Sequence changes in a minibinder against a bacterial Activator of Hsp90 ATPase homologue 1/2-like C-terminal domain-containing protein

Target sequence: MTSPIVHHTFVIEKTYPHAVAKVFAAFADPATKARWFAPGHPQPGAMFESDFRIGGQEHLRSIMGDNTPFPGAVLSSQALYLDIVADRRIVMGSNMMMNGTPFSGSLVSFEFEAAGDGTRLTCTHQGAFFENADGPQMRQDGWRHLLDRLGETI

Starting binder sequence: SERRRLIMTLPELQALLARLAEEFDSPSISASAFGGAGADPADQRFPAKFRRAAGGDIERIDLSLRPDPDSDDPNVWVVDIDIVPRPAR

Backbone model:
């Protein structure tokens, strides 16, 4: 049985004490992005790859550990870079899957603006959450955590 | 529907999930998308939904699972439960 899609848009604004080019590079360099977006030790089958160009793809695969209620479950994501303007914006279309079954799709936009000697980042997430999804609130909390981790990484 | 919150250890939680899987259809699960592999356990959230097409008074049990934010013990979990009864005829 399927349920109606829950459509929801949220916006996260974050200020970093780093120049725009440095904050933007944390998205553009796959090795740096892996550290804040896909943290932890590599496990067999886990991966993060990013082809950072318009039309390039990003792939994430995580495997749940024994310290979770669902050991061995596979969380994955496929994304497509729809637009990239250096030091100004990144737009991506993505999904999220558990054990190969999609539970959401989204459009995620990042905008970078100089704020004094630092950067104001605006993350706009427009999501479609299917019947088994985490939902808008958990998704927003997760993105806020990731963007905090970005600041700790650079 | 009825809502409850339980605190239990991870082994107790895994045992509860196994018992629910015996009585209900296999669960539909997801995770908060954020934290990735090896993320801080305190930031992980796991929704799980157990459904039963027929039989019994309960149609569905919705769970939200997370490590207890008030505990330093990573084996202590918060289980939010929403019990959804079968609609009356």
């Amino acid at each position: 049985m399927t349920s109606p899609i829950v459509h929801h848009t949220f916006v996260i604004e974050k200020t970093y004490p780093h120049a725009v080019a440095k904050v933007f590079a944390a998205f553009a360099d796959p090795a740096t992005k892996a550290r804040w977006f896909a943290p932890g030790h590599p496990q067999p089958g886990a991966m993060f790859e990013s082809d950072f160009r318009i039309g390039g793809q990003e792939h994430l695969r995580s495997i749940m550990g024994d310290n979770t209620p669902f050991p061995g479950a596979v969380l994955s994501s496929q994304a497509l870079y729809l637009d990239i303007v250096a030091d100004r914006r990144i737009v991506m279309g993505s999904n999220m899957m558990m054990n190969g079954t999609p539970f959401s799709g989204s459009l995620v936009s990042f905008e970078f603006e100089a704020a004094g000697d630092g950067t104001r980042l605006t993350c706009t997430h427009q999501g479609a959450f299917f019947e088994n999804a985490d939902g808008p609130q958990m998704r927003q909390d997760g993105w806020r955590h990731l963007l905090d981790r970005l600041g700790e990484t650079i | 529907s009825e809502r409850r919150r339980l605190i239990m250890t991870l082994p107790e939680l895994q045992a509860l999930l196994a018992r629910l899987a015996e009585e209900f259809d296999s669960p539909s699960i997801s995770a908060s998308a954020f934290g990735g592999a090896g993320a801080d356990p305190a930031d992980q959230r796991f929704p799980a939904k157990f459904r039963r097409a027929a039989g019994g008074d309960i149609e569905r049990i919705d769970l939200s699972l997370r490590p207890d934010p008030d505990s330093d013990d990573p084996n202590v979990w918060v289980v939010d439960i929403d019990i959804v009864p079968r609609p009356a005829r």

All structures and outcomes were computed rather than measured, with the effect of each swap inferred from a predicted complex.

1. The binder swap Q44F replaced a strand 3 glutamine that only grazed target T68. The mutant ranked higher than the starting design and became the current lead. F44 packed against target M64, while binder A31 gained contact with target L75 and binder S32 with target D134 and M138. An aromatic ring probably suited the nonpolar methionine better than a polar amide did.

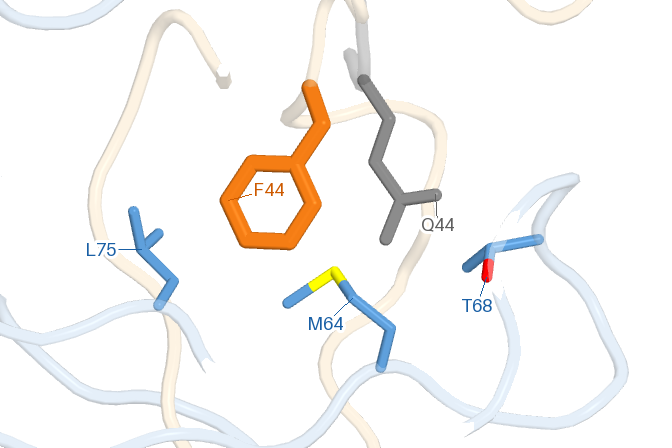
Q44F beside target M64, T68 and L75, with the old side chain gray, the new one orange and target residues blue. The close-ups each come from a single predicted structure, whose polar contacts are dashed; the description keeps to bonds found in a majority of the models.

2. L10Y and L13V changed helix 1, where L10 lay against target N67, T68 and P69, and L13 against target P69. The predicted effect was strongly negative. Y10 touched target T68 and hydrogen-bonded to its backbone, but neither new residue held P69, and binder Q14 lost its hydrogen bond to T68. Uncovering the target proline may have been costly, although the swaps were not tested separately.

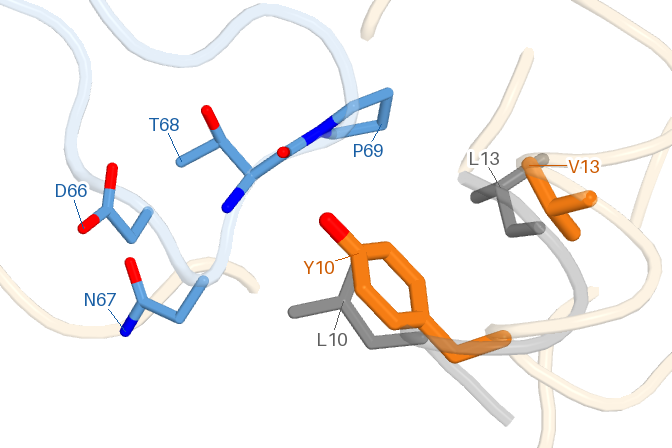
L10Y and L13V with target D66, N67, T68 and P69.

3. S30Q in strand 2 was paired with the loop swap G35M. S30 had contacted target F103 and A133 and hydrogen-bonded to the target backbone at N132 and D134; G35 had brushed target P39 and S62. This mutant came out behind in the prediction. Q30 kept the bond to N132 but lost F103 and D134, and M35 found no steady partner. Glutamine may have been too long for the space serine occupied.

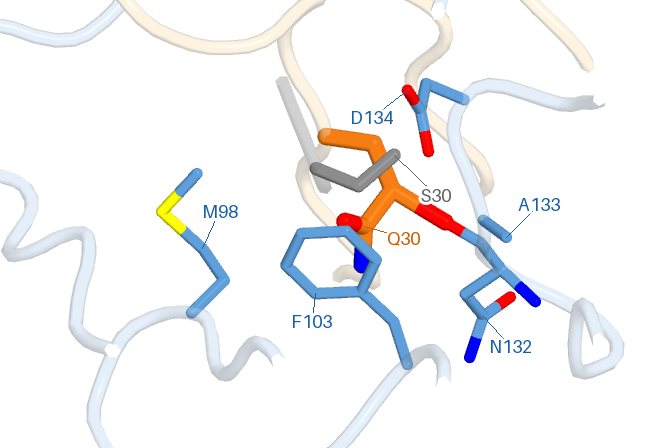
S30Q among target M98, F103, N132, A133 and D134.

4. L13V, A48M and W77R altered helix 1, strand 3 and strand 5, respectively. L13 had rested on target P69, A48 on target F70, and W77 on target T68 and P69. The mutant ranked far lower than the current lead. It could not be placed reliably on the target, so its contacts were unknown. Together, the swaps plausibly disrupted the nonpolar surface that received P69 and F70.

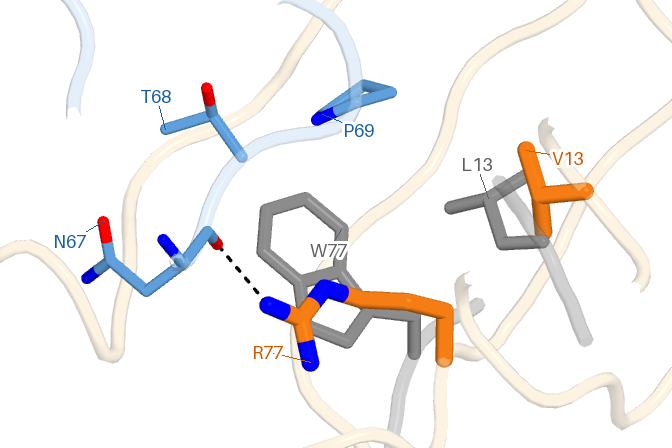
W77R and L13V near target N67, T68 and P69.

5. G35F and A37T enlarged two loop residues. G35 had made only glancing contacts, whereas A37 had touched target Q43 and shared a backbone hydrogen bond with target H41. The pair was predicted to impair binding. In a shifted pose, both new residues met target L146, F35 also reached target M96, and the T37 backbone bonded to target R149. These gains apparently did not offset the losses, which included the salt bridge from binder D43 to R149.

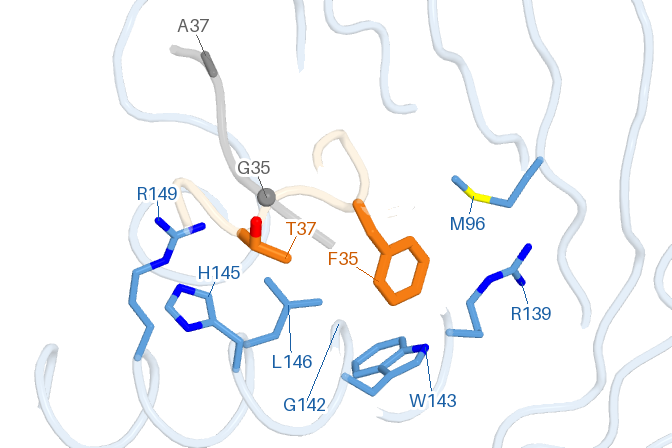
A37T and G35F with target M96, L146, R149 and nearby residues, the old binder overlaid on the new pose.

6. P41K replaced a loop proline that packed against target N67. The mutant came out far behind in the prediction. K41 made no lasting target contact, the binder moved, and its strand 2 lost the S30 hydrogen bond to target N132 and the S32 contacts with target D134 and M138. Proline restricts backbone motion and may have held the loop in a shape that lysine could not maintain.

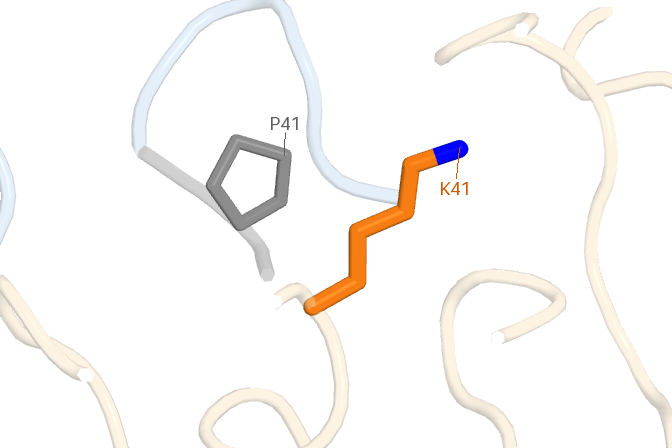
P41K with the old binder overlaid on the new pose and no target residue close enough to draw.

7. F34D, A42P and S64L were introduced together. In strand 2, F34 had packed against target F37, L60, S77, M96 and L146; loop residue A42 had no steady partner, and S64 in strand 4 skimmed target M138. The predicted effect was positive, and all three swaps entered the current lead. The binder repositioned, with P42 on target P39, L64 on M138 and D34 just reaching target H145. Binder R45 formed a salt bridge with target D141, and new hydrogen bonds joined binder S32 to the M138 backbone and the binder A39 backbone to target R149. These gains presumably outweighed the lost aromatic packing, but no single swap could be credited.

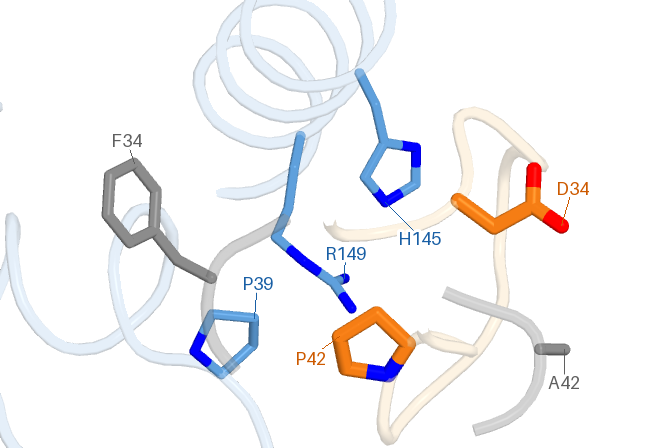
F34D and A42P with target P39, H145 and R149, the old binder superimposed on the new pose.

8. A39Q changed the loop residue whose backbone bonded to target R149, and L65M changed a strand 4 leucine lying on target P69 and F70. The mutant ranked lower. Q39 lost the hydrogen bond and only brushed target H145, while M65 kept both partners. Flexible methionine may have fitted less snugly than leucine, but the contacts did not establish which swap mattered.

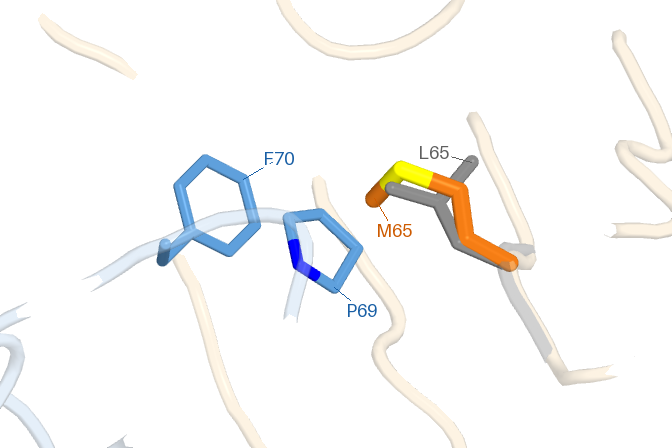
L65M against target P69 and F70.

9. Q14R lengthened a helix 1 side chain that hydrogen-bonded to the backbone of target T68. The ranking was essentially unchanged, and the swap was not kept. R14 preserved that bond, added one to the backbone of target D66 and touched target P71. The cost of ordering a long side chain may have cancelled these gains.

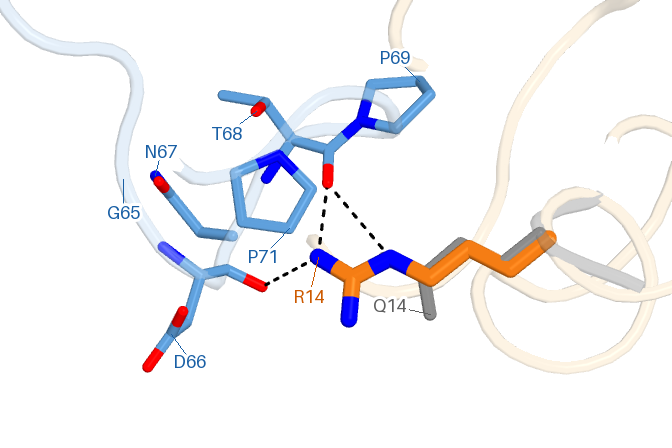
Q14R alongside target G65 to P69 and P71.

10. K49S shortened a strand 3 lysine that bonded to the backbone of target E131 and lay against target N132. The predicted effect was about neutral, so the current lead retained lysine. S49 still touched N132 but lacked the hydrogen bond, suggesting that this bond contributed little.

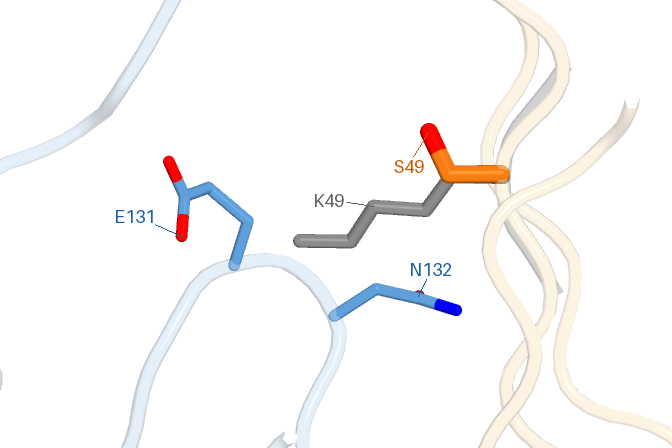
K49S next to target E131 and N132.

11. S28E, S30I and S32P replaced three strand 2 serines. S28 and S30 had hydrogen-bonded to target N132, while S32 had contacted target D134 and bonded to the backbone of target M138. The combination was predicted to impair binding severely. The pose changed and these bonds disappeared: E28 had no steady partner, P32 grazed target L75, and I30 packed against target F103 and N132 to D134. Isoleucine lacks a hydroxyl and proline also lacks a backbone NH, so lost hydrogen bonding was a likely cause.

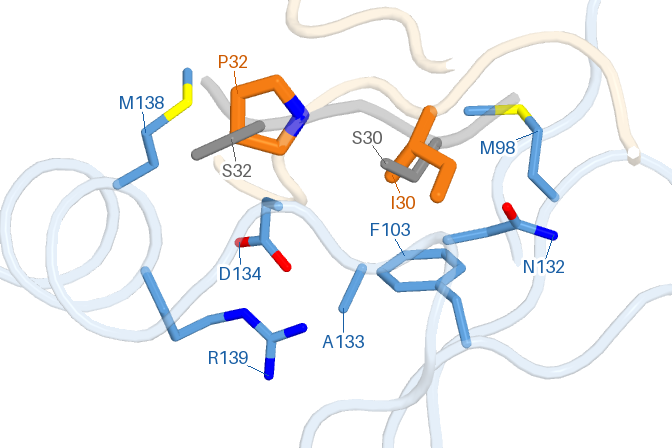
S30I and S32P with target M98, F103, N132 to D134, M138 and R139.

12. F44D put a carboxylate in place of the strand 3 ring that now covered target M64 and L75. The mutant fell behind the current lead in the prediction. D44 made no stable contact, the binder shifted, and its A31 also came off L75. As with Q44F, the result suggested that this patch preferred a large nonpolar partner.

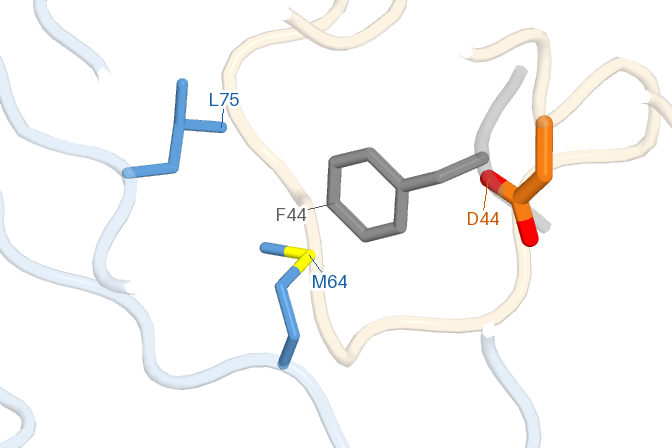
F44D facing target M64 and L75.

13. A39D in the loop was combined with P47A in strand 3. The A39 backbone had bonded to target R149, and P47 had packed against target D134 and M138. The mutant came out ahead in the prediction and became the current lead. D39 had no steady partner and A47 touched the target only lightly, but binder A33 gained target G142 and L146, and binder P42 gained target G40. The swapped residues' own contacts did not explain the result, so the benefit may have been indirect.

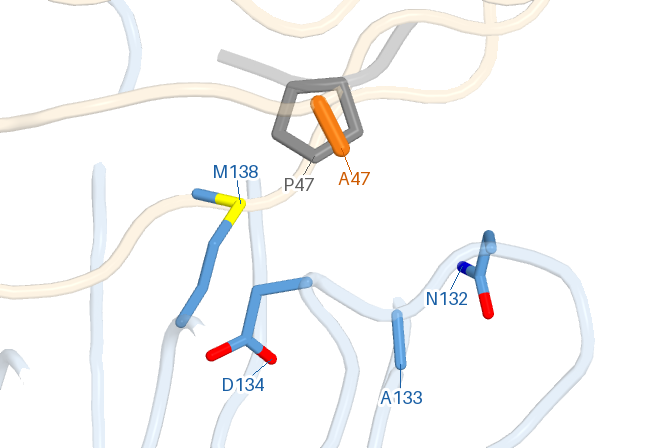
P47A near target N132, A133, D134 and M138.

14. Q14R was tried again, now with the loop swap A53E. Q14 only skimmed target T68, P69 and P71 in the current lead, and A53 had no regular target contact. The mutant ranked about level, and neither swap was retained. R14 again bonded to the target backbone at D66 and T68, while E53 remained unengaged. Extra hydrogen bonds from this helix position again seemed to add little.

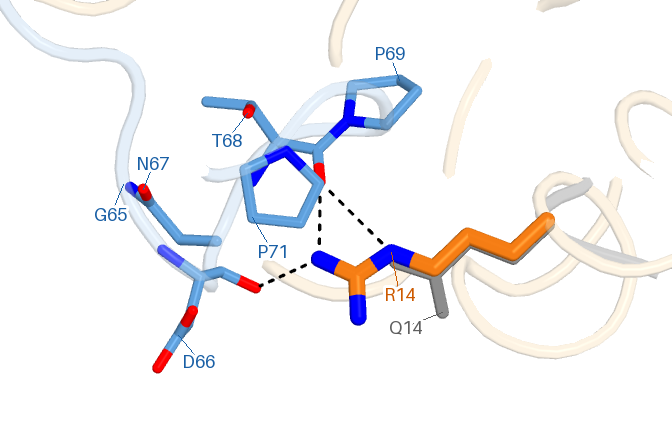
Q14R with target D66, T68, P71 and their neighbors.

15. A47V enlarged the strand 3 alanine that lightly touched target A133, D134 and M138. Predicted binding was about the same, and alanine stayed. V47 packed against D134 and M138, but binder A33 lost target G142 and binder P42 lost target G40. The added bulk appeared to trade one set of contacts for another.

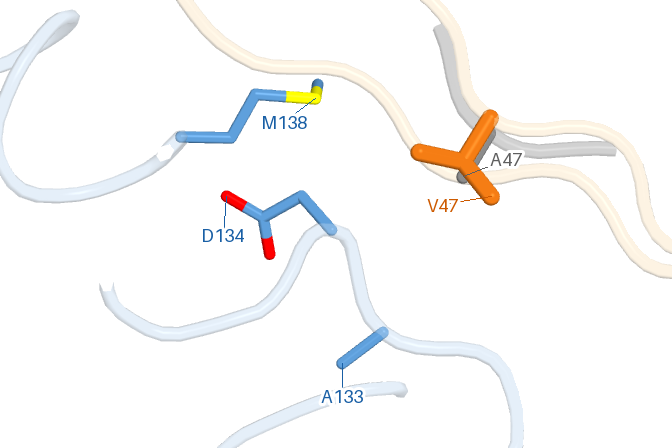
A47V beside target A133, D134 and M138.

16. The loop swaps A37H and P42Q accompanied A48E in strand 3. A37 had grazed target E152, P42 had rested on target P39 and G40, and A48 on target F70. The predicted effect was negative. In an altered pose, H37 met target A46, Q42 only brushed target H145, and E48 remained against F70. Losing the proline's packing or placing a charge against an aromatic ring could each have contributed.

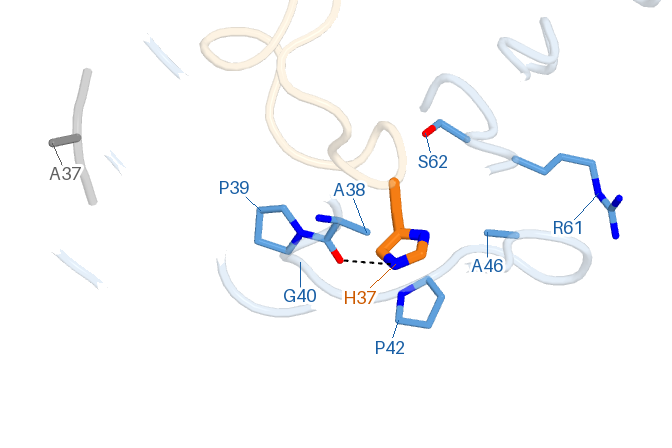
A37H near target A38 to G40, A46, R61 and S62, with the old binder overlaid on the new pose.

17. A31S in strand 2 was combined with F44M and R51A in strand 3. A31 had contacted target L75, F44 had covered target M64 and L75, and R51 had no steady partner. The mutant ranked lower than the current lead. The binder shifted, leaving S31 with only faint contacts, M44 on M64 alone and A51 unengaged. Weaker packing on L75 was a plausible cause, although no swap was isolated.

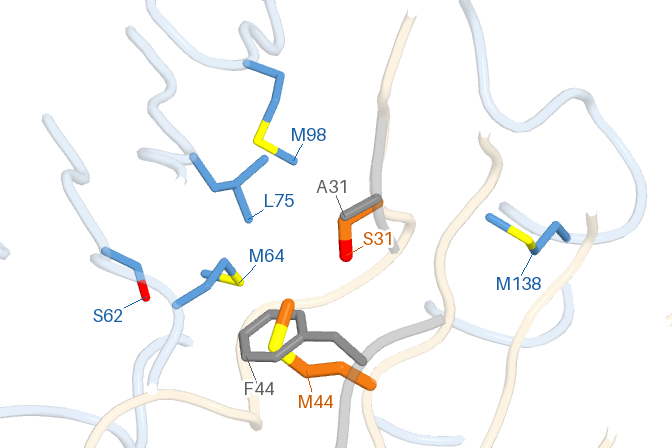
A31S and F44M with target S62, M64, L75, M98 and M138.

The best design was mutant 13, carrying F34D, A39D, A42P, Q44F, P47A and S64L. It ranked far higher than the starting design, and its interface was predicted with confidence.

Final binder sequence: SERRRLIMTLPELQALLARLAEEFDSPSISASADGGAGDDPPDFRFAAKFRRAAGGDIERIDLLLRPDPDSDDPNVWVVDIDIVPRPAR

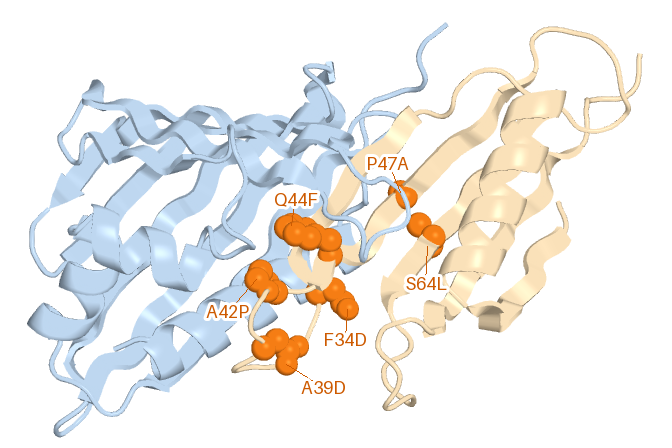
The final complex, with the target pale blue, the binder pale orange and side chains that differ from the start as orange spheres.

Overall, the predictions favored a nonpolar cradle around the target loop bearing T68, P69 and F70, built from binder L10, L13, L17, F46, A48, L65 and W77. Every mutant that altered this group ranked lower or far lower, although each carried several swaps. Target M64 and L75 were best served by phenylalanine at binder position 44, which outranked both glutamine and aspartate, with binder A31 also on L75. In the binder loop, the predictions favored proline at position 41 and, less certainly, at 42, lying against target P39 to H41.

The favored polar contacts were a small hydrogen-bonding residue, binder S30, against the target backbone at N132 and D134, and a salt bridge from binder R45 to target D141, though neither was tested alone. Extra contacts at binder positions 14 and 47 brought no predicted gain, and position 49 tolerated serine. The predictions argued against charges facing the target's nonpolar patches, against replacing the binder's strand 2 serines with larger residues or proline, and, tentatively, against bulky side chains at binder position 35.